# Fitting a minibinder to the ATP synthase epsilon chain

The surface this binder covered on the ATP synthase epsilon chain was mostly a sheet of strands, with exposed hydrophobic side chains across it and acidic residues along its rim. The binder was a 72-residue protein of three helices.

Target sequence: MARTPFQVEILSPEGEVFNDEVEMLSTRTAVGSIGVLANHQPLLALLEPAELRLYRSESDVLTFAQGEGYLQMSGNHALVLVDEVYERDQIDVGDLRERLRKVEERLSSAEDDSEEQRTAQREQRRFEAFIKMAEGPSGS

Starting binder: DEEEEEEEEAELEVLKAALEGLAEKIAEQYGPEIVENLRRMFERFERHYGNDLEARIRFYKRQIRFLRRQLQ

Predicted starting complex, target first:
Amino acid sequence: MARTPFQVEILSPEGEVFNDEVEMLSTRTAVGSIGVLANHQPLLALLEPAELRLYRSESDVLTFAQGEGYLQMSGNHALVLVDEVYERDQIDVGDLRERLRKVEERLSSAEDDSEEQRTAQREQRRFEAFIKMAEGPSGS
Amino acid sequence: DEEEEEEEEAELEVLKAALEGLAEKIAEQYGPEIVENLRRMFERFERHYGNDLEARIRFYKRQIRFLRRQLQ
């Protein structure tokens, strides 16, 4: 028997990435992994760079690499607001490795305790996580 | 158009004030750390939009609507 669907939107600064019904959303928040079903209690949670899975059915699963952001859930509508997101199969590892190299250069010249240093560290963590996800599931 | 920009800037100021009121309530219900990180994320979106005041206005209106749903 199919689960009750609910609406999920994924939004990044570049625009809407997903807007459709799913049966379940799973991802990782700052306090741990979470699974969201229809009629979930209102939820506002911080997201870390991680894998986000949308289950349209038991056999139809979309997998995204998500950056930092927020998950909001209420009224059977989830909004995922993130700074960067890709479908897993669309990750360009070469591009991410080049961006990572540039961030490491910025870190080497950034002033300690500066806003530039903190921003570069967040970007470094995001790019490393995305690369790991793109290369990963063969290892598990 | 200076007049249209002034109207959009004034509208943006109103939306930011409304968000400040929501942030206080969100901090009471969910803790202040969430608000600090929401502000950082909103700044990230604003930098992406740049001088596109209409996009910034649409973004704030949407976020205010969603955040109000969290306050029940």
């Amino acid at each position: 028997m199919a689960r009750t669907p609910f609406q999920v939107e994924i939004l990044s600064p570049e625009g809407e990435v997903f807007n459709d019904e799913v049966e379940m959303l799973s991802t990782r928040t700052a306090v741990g992994s979470i699974g969201v079903l229809a009629n979930h209690q209102p939820l506002l949670a911080l997201l870390e760079p991680a894998e986000l899975r949308l289950y349209r059915s038991e056999s139809d699963v979309l997998t995204f690499a998500q950056g930092e952001g927020y998950l909001q859930m209420s009224g059977n509508h989830a909004l995922v607001l993130v700074d960067e997101v890709y479908e897993r199969d669309q990750i360009d590892v070469g591009d991410l490795r080049e961006r990572l190299r540039k961030v490491e250069e910025r870190l080497s010249s950034a002033e300690d305790d500066s806003e530039e240093q903190r921003t570069a560290q967040r970007e470094q963590r995001r790019f490393e996580a995305f690369i790991k996800m793109a290369e990963g599931p063969s290892g598990s | 158009d200076e007049e249209e920009e002034e109207e959009e800037e004034a509208e943006l100021e109103v939306l930011k004030a409304a968000l400040e009121g929501l942030a206080e309530k969100i901090a009471e219900q969910y803790g202040p750390e969430i608000v600090e990180n929401l502000r950082r994320m909103f700044e990230r979106f604003e930098r992406h939009y740049g001088n596109d005041l209409e996009a910034r206005i649409r973004f704030y209106k949407r976020q205010i609507r969603f955040l109000r749903r969290q306050l029940q």

Every structure and outcome here came from a prediction model, and none was measured. In each round, a script made replacements in the parent, the best design so far, and only a variant that improved on it was carried forward.

## The middle helix and its neighbors

Round 1 changed F to A at position 45 and L to A at position 67. Binding was predicted to weaken sharply. The binder's F45 had rested against the target's L11, S12, P13 and L81, while L67 had only grazed the target. The model could not place the variant reliably, plausibly because alanine left that hydrophobic patch uncovered.

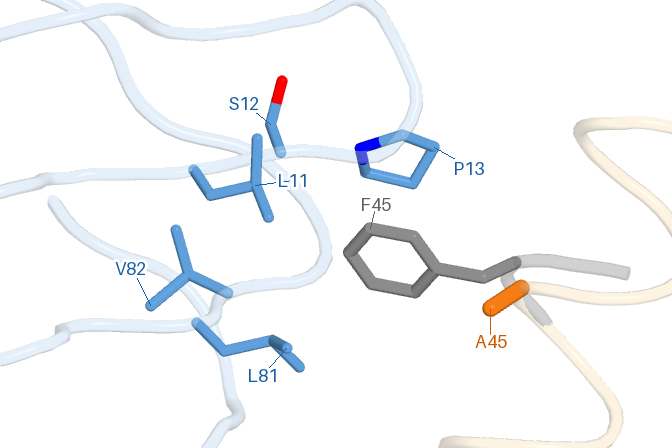
F to A at position 45 on the parent's pose, near target L11, P13 and L81, with the old side chain gray, the new one orange and target residues blue. Each close-up shows one of several predicted models, with close polar atoms joined by dashes; only those that persist from model to model count as bonds in the text.

Round 2 tried F to L at position 45 and F to T at position 66. The modelled interface deteriorated badly, again with no dependable pose. The binder's F66 had covered the target's H77 and L79. Both replacements removed a broad ring, so either could have been responsible.

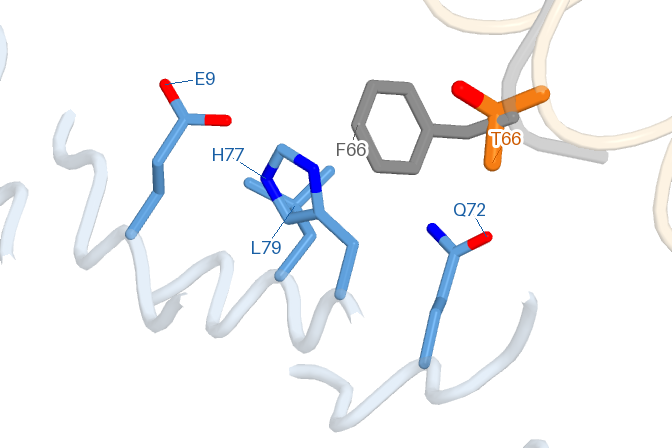
F to T at position 66 on the parent's pose, beside target Q72, H77 and L79.

In round 3, F to M at position 59 and L to F at position 67 left predicted binding about the same. Binder residue 59 traded the target's L81 for L11, and the new ring at 67 remained at the fringe, as leucine had.

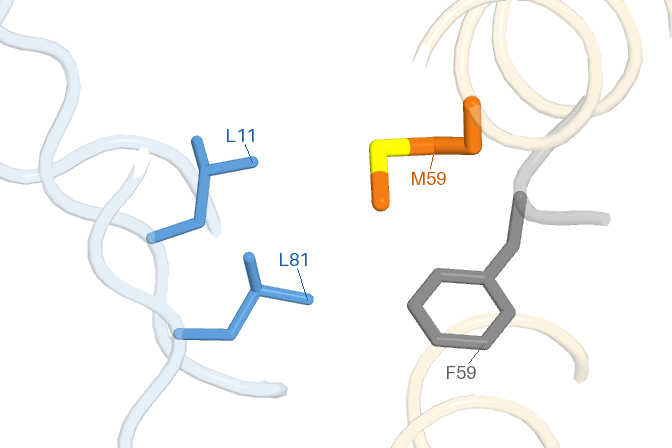
F to M at position 59, with target L11 and L81.

Round 4 brought N to F at position 37, M to F at position 41 and H to K at position 48. The modelled interface improved, making this the new parent. Asparagine at 37 had touched the target's L46 and Y70; phenylalanine also reached E68, G69, L81 and V82. The binder's F41 settled on target L11, S12, P13, L81 and V82, taking over part of F45's patch. At 48, a hydrogen bond to the target's P13 backbone gave way to a salt bridge with E14. Both broader burial and charge pairing may have helped.

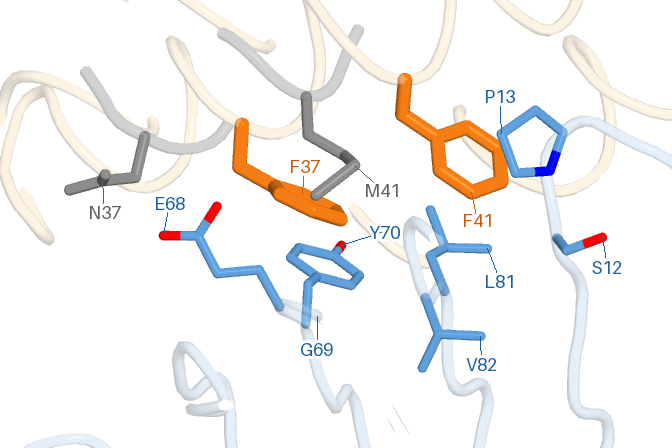
M to F at position 41 and N to F at position 37, against target P13, Y70, L81 and V82.

Round 5 combined E to W at position 33, F to M at position 41 and Y to V at position 49. Predicted binding fell steeply, and no trustworthy pose emerged. The binder lost its ring at 41, along with the tyrosine that had hydrogen-bonded to the target's E14 backbone. Methionine had been tolerated in the starting design, so it may not explain the whole drop.

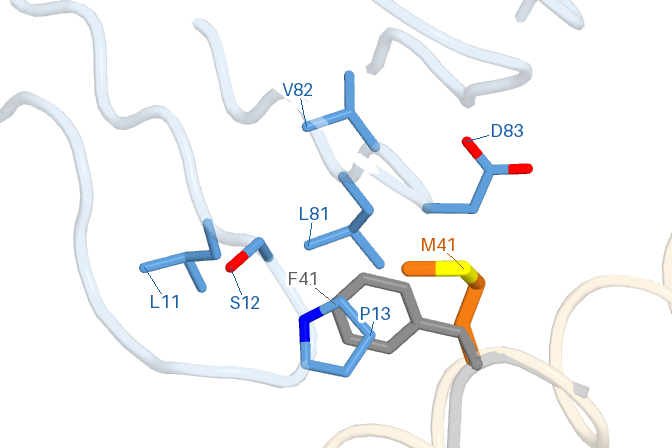
F to M at position 41 on the parent's pose, near target L11, P13 and L81.

Round 6 changed Y to P at position 30, I to A at position 34 and F to Q at position 37. These were predicted to weaken binding. The binder shifted, residue 30 left the target's L44, and the smaller side chains at 34 and 37 only skimmed the surface. Proline may also have disturbed the first helix.

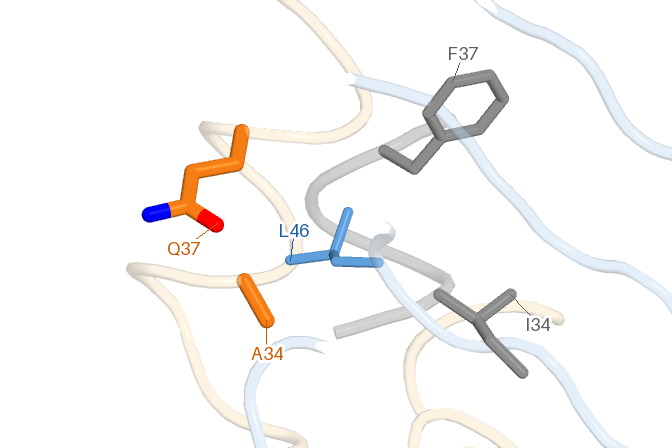
F to Q at position 37 and I to A at position 34 near target L46, with the old binder laid onto the new pose.

## The third helix and the sheet's edges

In round 7, R to K at position 62 and R to L at position 69 were predicted to strengthen binding, and both were kept. Lysine preserved the salt bridge to the target's E9 and also packed against it, while the binder's I26 regained contact with target L44. Residue 69 stayed peripheral. These modest differences did not clearly explain the gain.

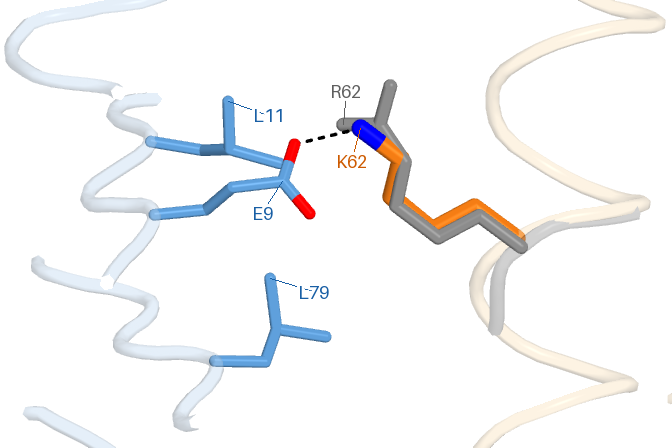
R to K at position 62, with target E9, L11 and L79.

Round 8 paired Y to V at position 30 with F to S at position 66. The modelled interface deteriorated severely. Valine still reached the target's L44, but serine offered only a hydrogen bond to Q72, where the ring had covered Q72, H77 and L79. That lost coverage seemed the likelier cause.

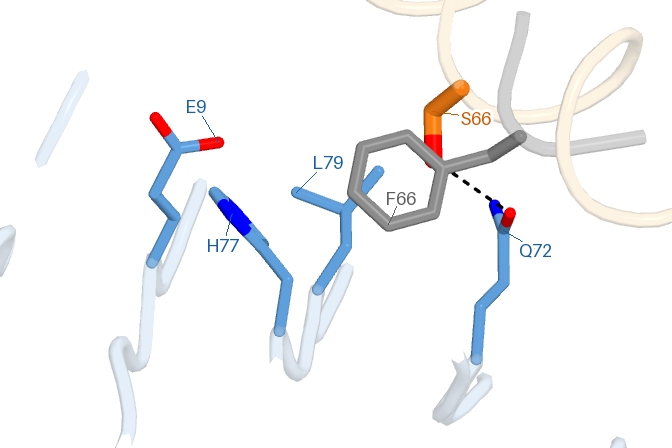
F to S at position 66, beside target Q72, H77 and L79.

Round 9 introduced E to S at position 33, F to M at position 37 and K to F at position 48. A large weakening of binding was predicted. Serine made no lasting contact, methionine kept only the target's L46, and residue 48 lost its salt bridge to E14. The binder's F41 also slid off target L11, S12 and P13, suggesting that the rings at 37 and 41 had positioned each other.

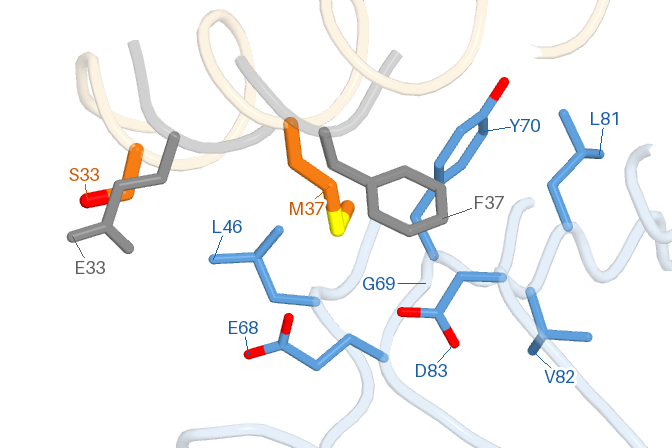
F to M at position 37 and E to S at position 33, near target L46, Y70 and L81.

Round 10 changed Y to H at position 30, L to S at position 38 and Y to H at position 49. The modelled interface improved, and the variant became the parent. The binder's H30 stayed on target L44, while S38 largely withdrew from Y70. Its H49 hydrogen-bonded to the backbone of both P13 and E14, where tyrosine had bonded only to E14, perhaps securing that target loop better.

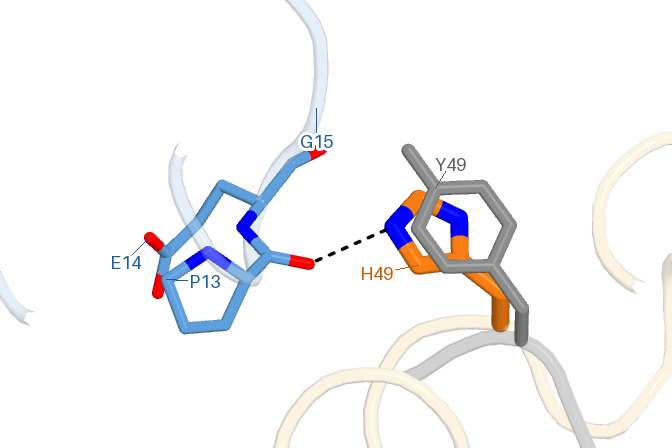
Y to H at position 49, beside target P13, E14 and G15.

Round 11 tried R to E at position 40, F to L at position 41 and F to V at position 66. Binding was predicted to weaken greatly, and the pose became uncertain. Two well-packed rings were gone. The binder's R40 had also formed a salt bridge with target E68, which glutamate would be expected to repel, although R40 had itself sat near the like-charged R122.

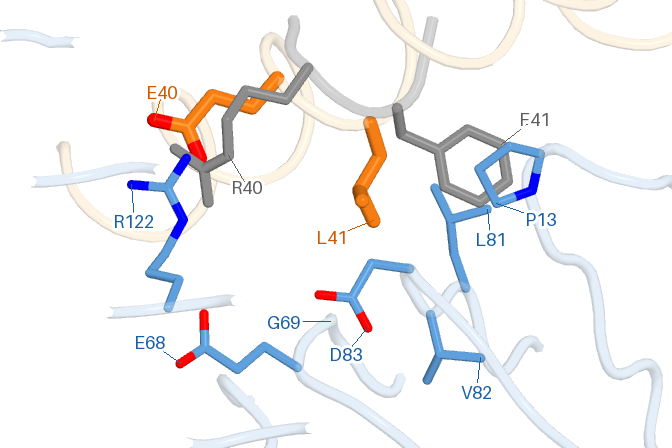
F to L at position 41 and R to E at position 40 on the parent's pose, near target E68, L81 and R122.

With F to I at position 59 and Q to I at position 70, round 12 was predicted to strengthen binding and supplied the next parent. The binder's I59 kept the contact with target L11, while I70 moved from L44 to L43 and Q72, a plausible fit for a nonpolar side chain. Elsewhere, binder S38 gained a hydrogen bond to the target's Y70, and binder F42 reached L81.

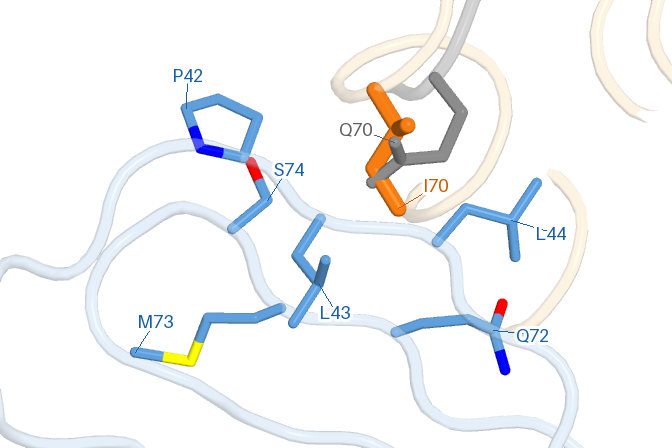
Q to I at position 70, among target L43, L44 and Q72.

## Around the target's Y70 and P13

Round 13 combined I to Y at position 34, R to N at position 40 and K to F at position 48. The modelled interface deteriorated. Tyrosine added hydrogen bonds to the target's Q72 and Y70 backbone but left L46. The salt bridges to target E68 and E14 both vanished, which may have outweighed the new bonds.

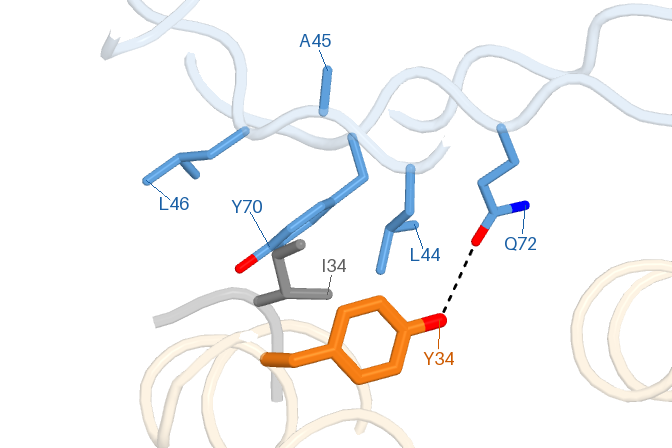
I to Y at position 34, with target L44, L46, Y70 and Q72.

Round 14 changed E to D at position 33 and L to E at position 67. Predicted binding held roughly steady. The shorter aspartate hardly reached the target's L46, and residue 67 exchanged packing on L44 for a hydrogen bond to Y70, apparently an even trade overall.

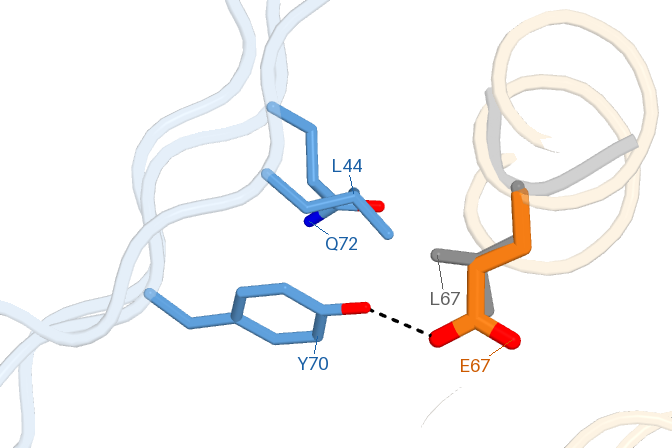
L to E at position 67, near target L44, Y70 and Q72.

In round 15, I to A at position 34 and F to A at position 45 were predicted to weaken binding substantially. The binder's I34 had spanned the target's L44, L46 and Y70; alanine only brushed Y70, and the pose moved. Residue 45 still touched target P13, though losing its ring could also have mattered.

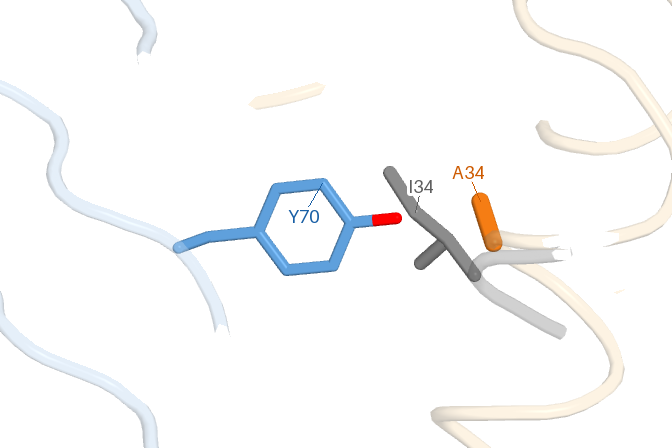
I to A at position 34 near target Y70, with the old binder laid onto the new pose.

Round 16 tried R to Y at position 44 and L to I at position 69. The modelled interface was essentially unchanged in quality. Binder residue 44 stayed on the target's P13 and swapped a hydrogen bond to the D83 backbone for one to E14. Residue 69 remained marginal.

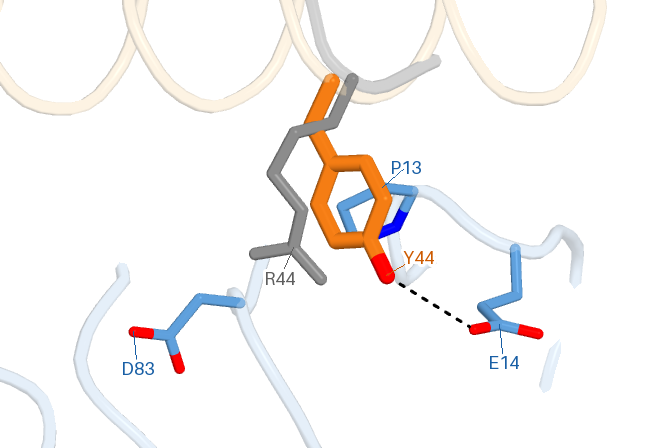
R to Y at position 44, with target P13, E14 and D83.

Round 17 paired I to T at position 34 with F to I at position 41. Predicted binding dropped markedly. Threonine lost the target's L44, and isoleucine met only P13 and D83, abandoning L11, S12, L81 and V82. A branched side chain probably could not cover what the flat ring had.

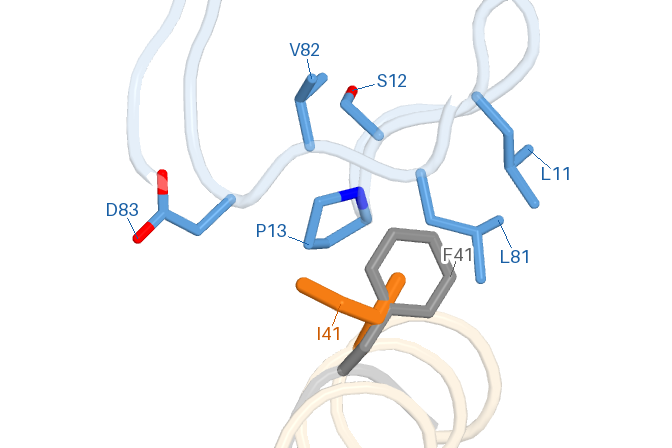
F to I at position 41, near target L11, P13, L81 and D83.

## The whole interface

The best design came from round 12 and carried the replacements of rounds 4, 7, 10 and 12. It was modelled with confidence and predicted to bind far better than the start.

Final binder: DEEEEEEEEAELEVLKAALEGLAEKIAEQHGPEIVEFSRRFFERFERKHGNDLEARIRIYKKQIRFLRLILQ

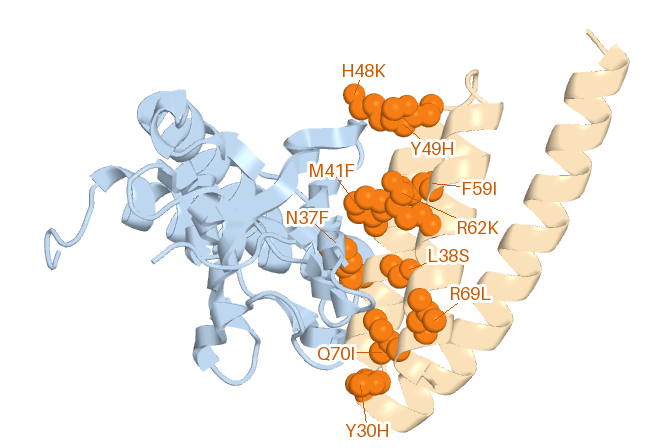
The final complex, with the target pale blue, the binder pale orange and the side chains that differ from the start as orange spheres.

No replacement was tested alone, so the lessons rest on recurring patterns. The predictions favored phenylalanine at binder positions 37, 41, 45 and 66, covering the target's Y70, L81, V82, L11, P13 and L79, with isoleucine at 34 bridging L44, L46 and Y70.

Around that core, they favored positive side chains at binder positions 40, 48 and 62, facing the target's E68, E14 and E9. The best design also used histidine at 49 for backbone hydrogen bonds and isoleucine at 59 and 70 for packing, while 44, 59, 67 and 69 tolerated alternatives.

Above all, the predictions argued against giving up any of the four rings, shrinking I34 or removing the charges at 40 and 48: every variant that did so fared worse than its parent.